# Reviewing a nanobody against a bacterial YceI-like protein

The target was a bacterial lipid/polyisoprenoid-binding YceI-like domain-containing protein: MSVPIPAGTYVIDPSHTEVGFVARHAMVTKVRGYFRAVEGQIVVADEFANSSATATMKVDSVDTGNGDRDGHLKSADFFDAENTPEITFVSTGIKDVKGDEFTLVGDLTIKGITKPVELETEFNGAATDPFGNARIGFSAETEVEREDWGLTWNAALETGGVLVSKKIKLVLDISAIKQA

The starting binder was a 126-residue nanobody: QVQLVESGGGLVQPGGSLRLSCAASGFVFRVAAMNWVRQPPGKGLEWVSGIIAKGGTTTYADSVEGRFTIIRDNDKKMVYLQMTSLKTEDTAVYYCAKDVFEDDLGDPNNLDFDSEGQGTQVTVSS

The predicted pose of the binder on its target:
Amino acid sequence: MSVPIPAGTYVIDPSHTEVGFVARHAMVTKVRGYFRAVEGQIVVADEFANSSATATMKVDSVDTGNGDRDGHLKSADFFDAENTPEITFVSTGIKDVKGDEFTLVGDLTIKGITKPVELETEFNGAATDPFGNARIGFSAETEVEREDWGLTWNAALETGGVLVSKKIKLVLDISAIKQA
Amino acid sequence: QVQLVESGGGLVQPGGSLRLSCAASGFVFRVAAMNWVRQPPGKGLEWVSGIIAKGGTTTYADSVEGRFTIIRDNDKKMVYLQMTSLKTEDTAVYYCAKDVFEDDLGDPNNLDFDSEGQGTQVTVSS
Repeated sequence: MSVPIPAGTYVIDPSHTEVGFVARHAMVTKVRGYFRAVEGQIVVADEFANSSATATMKVDSVDTGNGDRDGHLKSADFFDAENTPEITFVSTGIKDVKGDEFTLVGDLTIKGITKPVELETEFNGAATDPFGNARIGFSAETEVEREDWGLTWNAALETGGVLVSKKIKLVLDISAIKQA
Repeated sequence: QVQLVESGGGLVQPGGSLRLSCAASGFVFRVAAMNWVRQPPGKGLEWVSGIIAKGGTTTYADSVEGRFTIIRDNDKKMVYLQMTSLKTEDTAVYYCAKDVFEDDLGDPNNLDFDSEGQGTQVTVSS
């Protein structure tokens, strides 16, 4: 790491964290969305490769900037927020540490289906914020196939031949605050 | 926070060469497709070149193919555009742009990028 990360437990700060996703619509346009309600923690070990992270996102917090689309995404046709209200991530390992870059391996659960993912991650730095909190930041990205989690609804019928991509990019900007 | 900082622009005569640089930070550079776009005077953006994250496959607009070379350095988090045989039609502000998808190549019909820098001016004139 370019600077040392003090060992300890850091709680995700949802007001400075973005849990985002991007799909391609009609092969031309990107649709971007976020899960606005996130909670979780990052446990930084003395040996960084032994560190871990967990996160929980509320499906009903999905926000694509379009209320009708958000309502559809929450429905049983897609995320099924009534029966599967949470998306969860539980890390299982860290590999390929090189400077501030590493791969965070973990289990992503969507719609009750758990699949392993590898998040390509970068440490963005540490700072003391204006309130005196010790804060750390990470960026992480990965591509997933939404159908691996049973998200198979075909938007083409609603859009008159316009498809939402099966490949989804997950884009994460995480801010976390060290606990006393 | 994504930052893309272009440099290396300037005034050059027709037939000349120039190398543009783009320093990237604030995102996972090694998994982003990177592109150059340009805005000629009084015109909209046009795509110039792209390079995918994995394998380094490159693409070029027809108007620059054979004259421009896009290069990436994942260790330094840099993208370059080596320009040769410059023409007056190449006069533009050049922007470095990232795409969110690892293997999406830019093309003349798709300019929907996630982020762009502030640009560097290239002027080709006698």

Numbering is sequential along each chain, without an antibody scheme. All structures were computed, and each effect reflects how a modelled interface was rated, not a measurement.

The site lay mostly on target strands and had two chemical halves. Its acidic side (E101, E120, E122, E141) met binder V28, R30, V31 and K77. Its basic side (R24, K30, R32, K167, K169) faced the binder's acidic CDR3 loop, whose V100 and F101 rested against target V22.

## Round 1: V31H

What V31H did to predicted binding was weaken it, and the change was dropped. The valine had packed against target E120 and E141, its backbone hydrogen-bonding to K169. The variant could not be placed reliably, perhaps because a polar ring fitted poorly there.

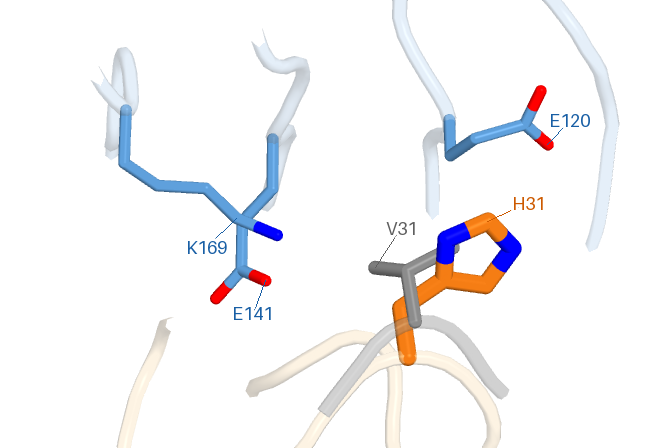
V31H near target E120, E141 and K169, with the old side chain gray, the new one orange and target residues blue. Each close-up shows one of several predicted models, with close polar atoms joined by dashes; the text goes by what most predictions agree on, which may be fewer bonds.

## Round 2: D99K and V100W

This pair was annotated as affinity-neutral in the prediction and was not kept. Lysine gave up position 99's salt bridge to target K30. Tryptophan still touched target V22 and K30 but lost K169, and binder D112 lost its bridge to target R32. The contacts do not explain why these losses were tolerated.

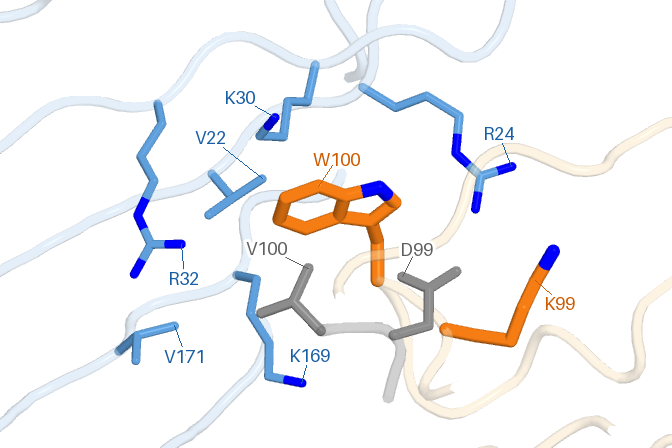
V100W and D99K near target V22, K30, R32 and K169.

## Round 3: R30K and E102R

For R30K with E102R, the predicted outcome was a large loss of affinity, and both were discarded. Binder R30 had bridged target E101 and E120 and hydrogen-bonded to the backbone of F102 and T121, a network that lysine could hardly reproduce. E102R put a positive charge where an acid had paired with target K169. No dependable complex emerged, and either change could have been responsible.

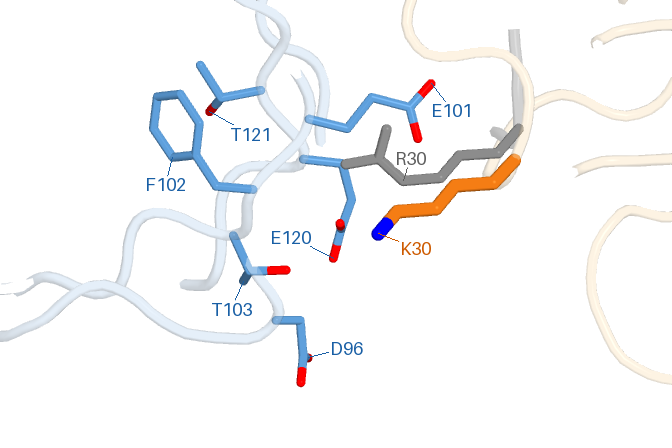
R30K near target E101, F102, E120 and T121.

## Round 4: F101Y and D114K

These changes greatly weakened predicted binding, so the starting design stayed. Binder F101 had nestled among target V22, A23, K30, K167 and K169, while binder D114 paired with target R32. An added hydroxyl or a reversed charge might have disrupted this, but the variant's placement was too uncertain to tell.

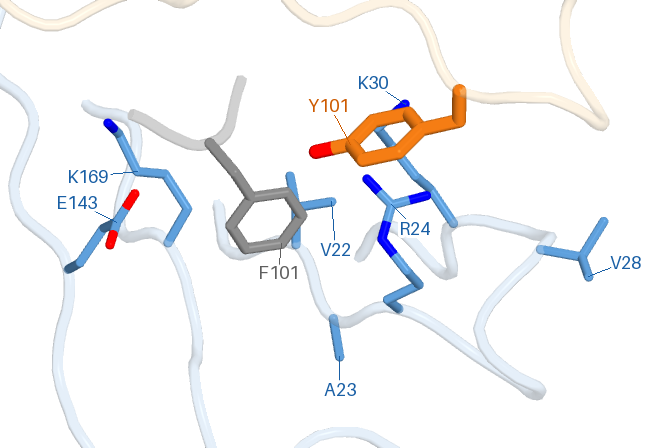
F101Y laid onto the earlier design's pose, near target V22, A23, K30 and K169.

## Round 5: E102D

E102D was computed to be affinity-neutral and was not adopted. The shorter acid retained the salt bridge to target K169 and the backbone hydrogen bond to E143, but sat near the like charges of both E141 and E143. Shortening it apparently relieved no repulsion.

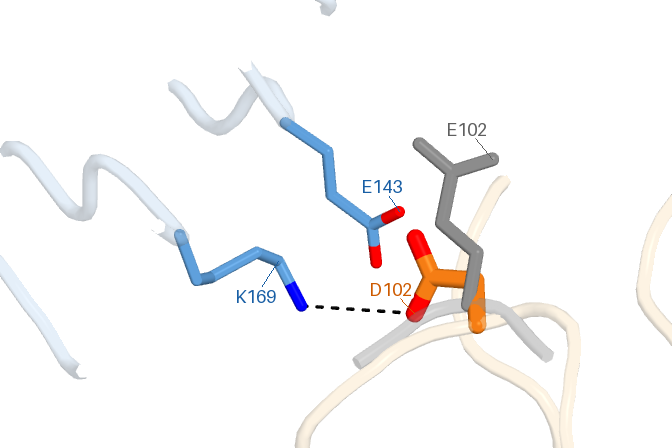
E102D beside target E143 and K169.

## Round 6: V100M

For V100M, the prediction was essentially unchanged affinity, and valine stayed. Methionine kept target V22, K30 and the backbone bond to K169, while packing against V171 instead of K169. Binder E102 and D112 lost salt bridges, possibly offsetting any benefit.

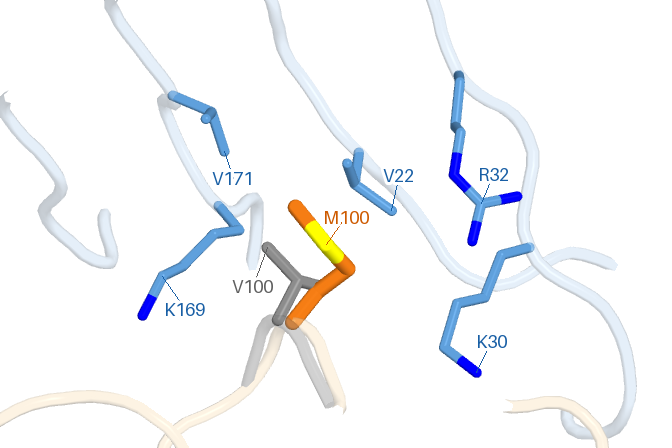
V100M near target V22, K30, K169 and V171.

## Round 7: V28K, N109Y and D114W

Together, these left predicted binding about as it was, and none was kept. Binder V28 had packed against target E120, T121 and S139 to E141. Lysine shifted toward target E101, F102 and T103 and bridged E120, which binder R30 stopped bridging. Position 109 lost a glancing contact, and position 114 its bridge to target R32. New backbone hydrogen bonds to target E122 and D173 may have compensated.

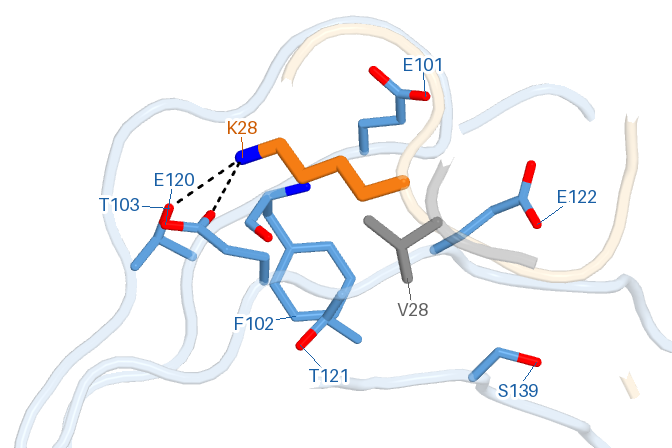
V28K near target E101, F102, T103 and E120.

## Round 8: N109L and D112W

The prediction marked this pair as affinity-reducing, and it was dropped. Leucine packed against target V28, which asparagine had only grazed. Tryptophan lay against target R32 but gave up the aspartate's salt bridge to it and backbone bond to K30. Those losses plausibly outweighed new bridges elsewhere, though neither change was tested alone.

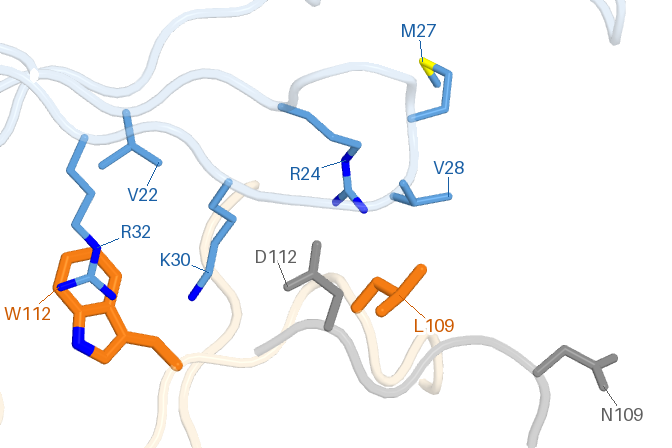
D112W and N109L near target V28, K30 and R32, with the old binder laid onto the new pose.

## Round 9: F27G, V31I and G106D

For this trio, the predicted outcome was a gain of affinity, making it the best design so far. Binder F27 had only brushed the target, whereas glycine made a backbone hydrogen bond to target N124. Isoleucine kept the packing against target E120 and E141, without valine's backbone bond to K169. Position 106 had no lasting contact before or after.

Elsewhere, binder Q1 bonded to target D173 and binder K98 bridged target E141, while binder V100 and E102 lost some contacts. Removing the ring may have let the binder settle differently, but no single change can be credited.

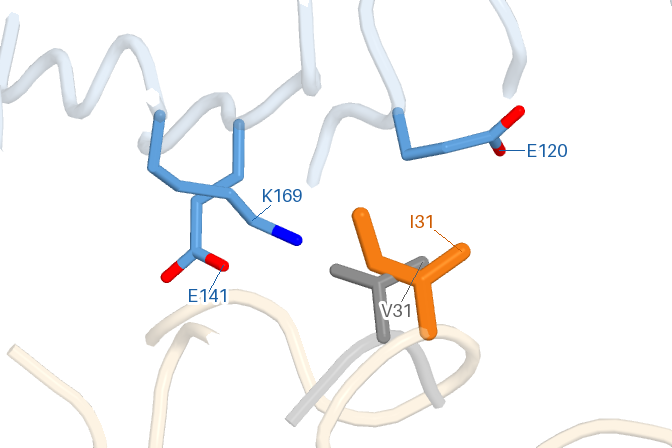
V31I near target E120, E141 and K169.

## Round 10: R30K, F101Y and D114S

What these changes did to modelled binding was weaken it sharply, and all were discarded. They altered the arginine bridging target E120, the ring against target V22 and A23, and the acid pairing with target K30 and R32. No reliable placement was found. R30K and F101Y had each now appeared in two large losses, though never alone.

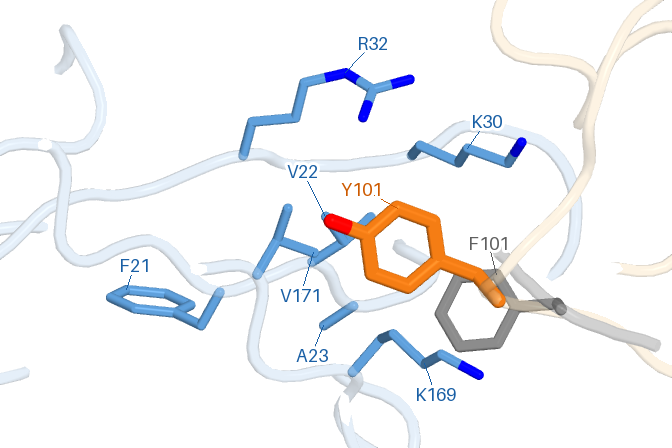
F101Y laid onto the earlier design's pose, near target V22, A23, K30 and K169.

## Round 11: D112Y

D112Y was predicted to be affinity-reducing and was not kept. Tyrosine preserved the backbone hydrogen bond to target K30 but lost the packing against it and the salt bridge to R32. This single change suggested that the charge mattered.

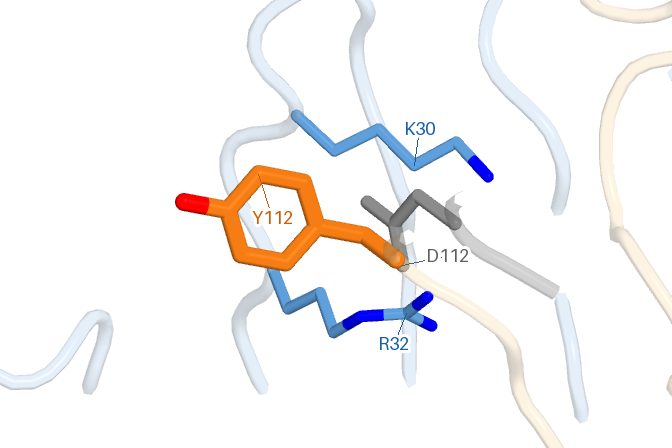
D112Y beside target K30 and R32.

## Round 12: A53S and D114E

For A53S with D114E, the prediction was a gain of affinity, and both were carried forward. Neither residue at position 53 held a steady target contact. Glutamate at 114 exchanged bridges to target K30 and R32 for one to K169, close to the like charge of E141. Binder V100 and F101 gained packing, while binder D99 lost its bridge to target K30.

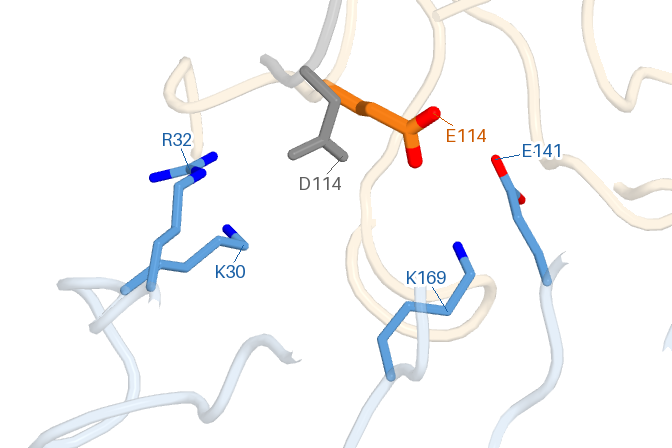
D114E near target K30, R32, E141 and K169.

## Round 13: D112E

D112E weakened predicted binding, so aspartate stayed. Glutamate rested against target K30 but lost both the backbone bond to it and the salt bridge to R32. Charge alone was seemingly insufficient: the position also appeared to need aspartate's shorter reach.

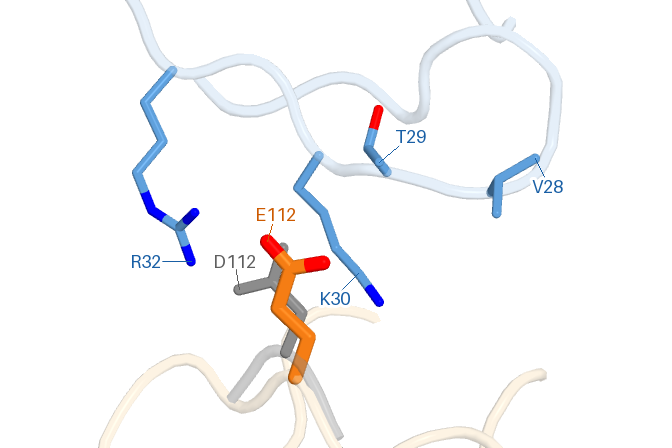
D112E near target V28, T29, K30 and R32.

## Round 14: E114D

This reversion was computed to be affinity-enhancing and gave the best design so far. Aspartate left target K169 and E141 and again bridged K30 and R32, while binder R30 regained its bridge to target E101.

The design now differed from that of round 9 only by A53S. The gain in round 12 therefore seemed to come from the serine despite the glutamate, although no contact at position 53 explains it.

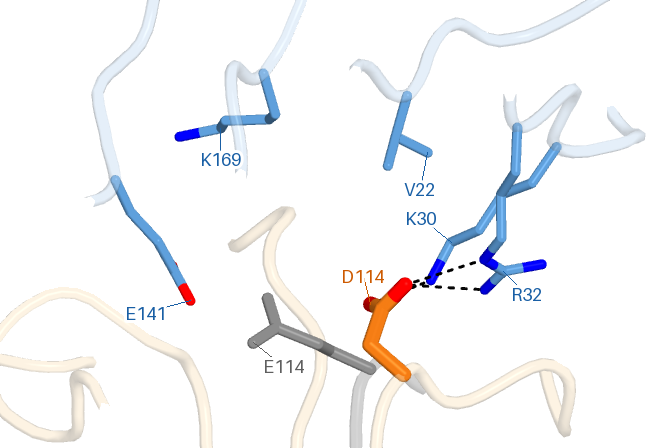
E114D near target K30, R32, E141 and K169.

## Round 15: F101D and F113S

For this pair, the predicted outcome was a large loss of affinity, and neither was kept. Binder F101 had packed against target V22, A23, R24, K30 and K169, while binder F113 only skimmed target K30 and R32. The variant had no trustworthy placement. Aspartate probably could not replace the ring's packing, even among basic neighbors, but losing F113 might also have unsettled the loop.

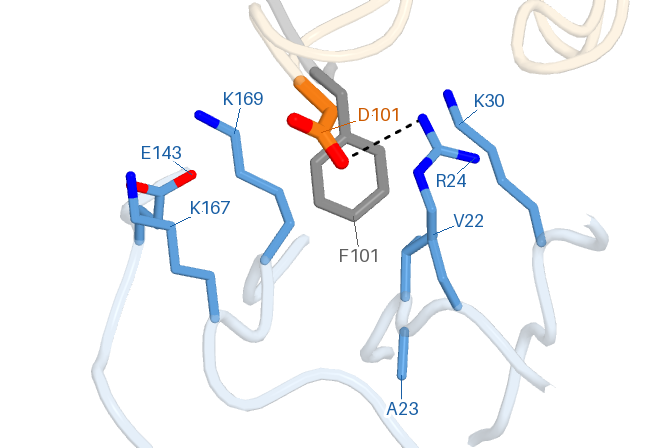
F101D near target V22, A23, R24, K30 and K169.

## Round 16: G27F, I31V and P108F

These changes greatly weakened predicted binding and were dropped. Phenylalanine at 27 lost the backbone bond to target N124, valine kept target E120 but lost E141, and position 108 remained without a steady partner. The bonds gained by binder Q1 and K98 in round 9 also disappeared. This supported the value of G27 and I31 together, although P108F could have contributed by altering the loop.

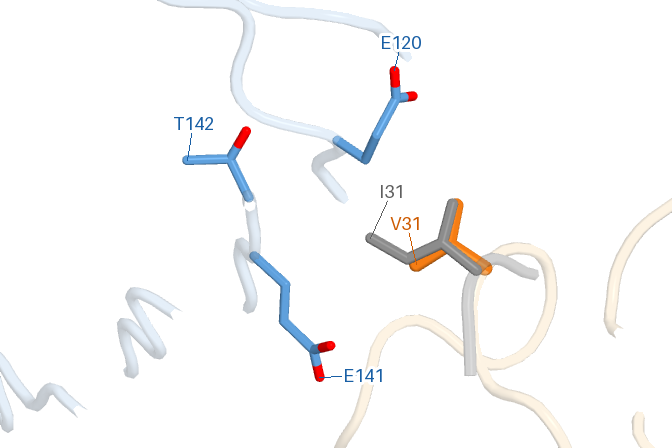
I31V near target E120, E141 and T142.

## The resulting design: F27G, V31I, A53S and G106D

The overall best came from round 14, with a confidently modelled interface and far better predicted binding than the start: QVQLVESGGGLVQPGGSLRLSCAASGGVFRIAAMNWVRQPPGKGLEWVSGIISKGGTTTYADSVEGRFTIIRDNDKKMVYLQMTSLKTEDTAVYYCAKDVFEDDLDDPNNLDFDSEGQGTQVTVSS

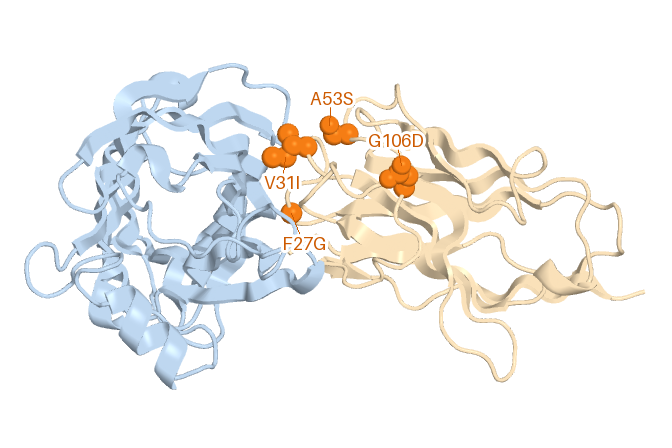
The whole final complex, with the target pale blue, the binder pale orange and side chains differing from the start as orange spheres.

## What this target wants

On the target's acidic side, the predictions favored retaining binder R30 against target E101 and E120, flanked by aliphatic V28 and I31, with glycine at 27. On the basic side, they favored phenylalanine at binder 101, over target V22 and A23, and aspartates at 112 and 114 for target K30 and R32. Those aspartates had the clearest evidence, since each outperformed glutamate in a direct comparison. Binder position 100 tolerated larger hydrophobic residues, 102 accepted either acid, and serine was preferred to alanine at 53.

The predictions argued against histidine at binder 31, aromatic residues at 112 and longer acids at 112 or 114. R30K, F101Y and F101D also deserve caution, though their large predicted losses all came in combination with other changes.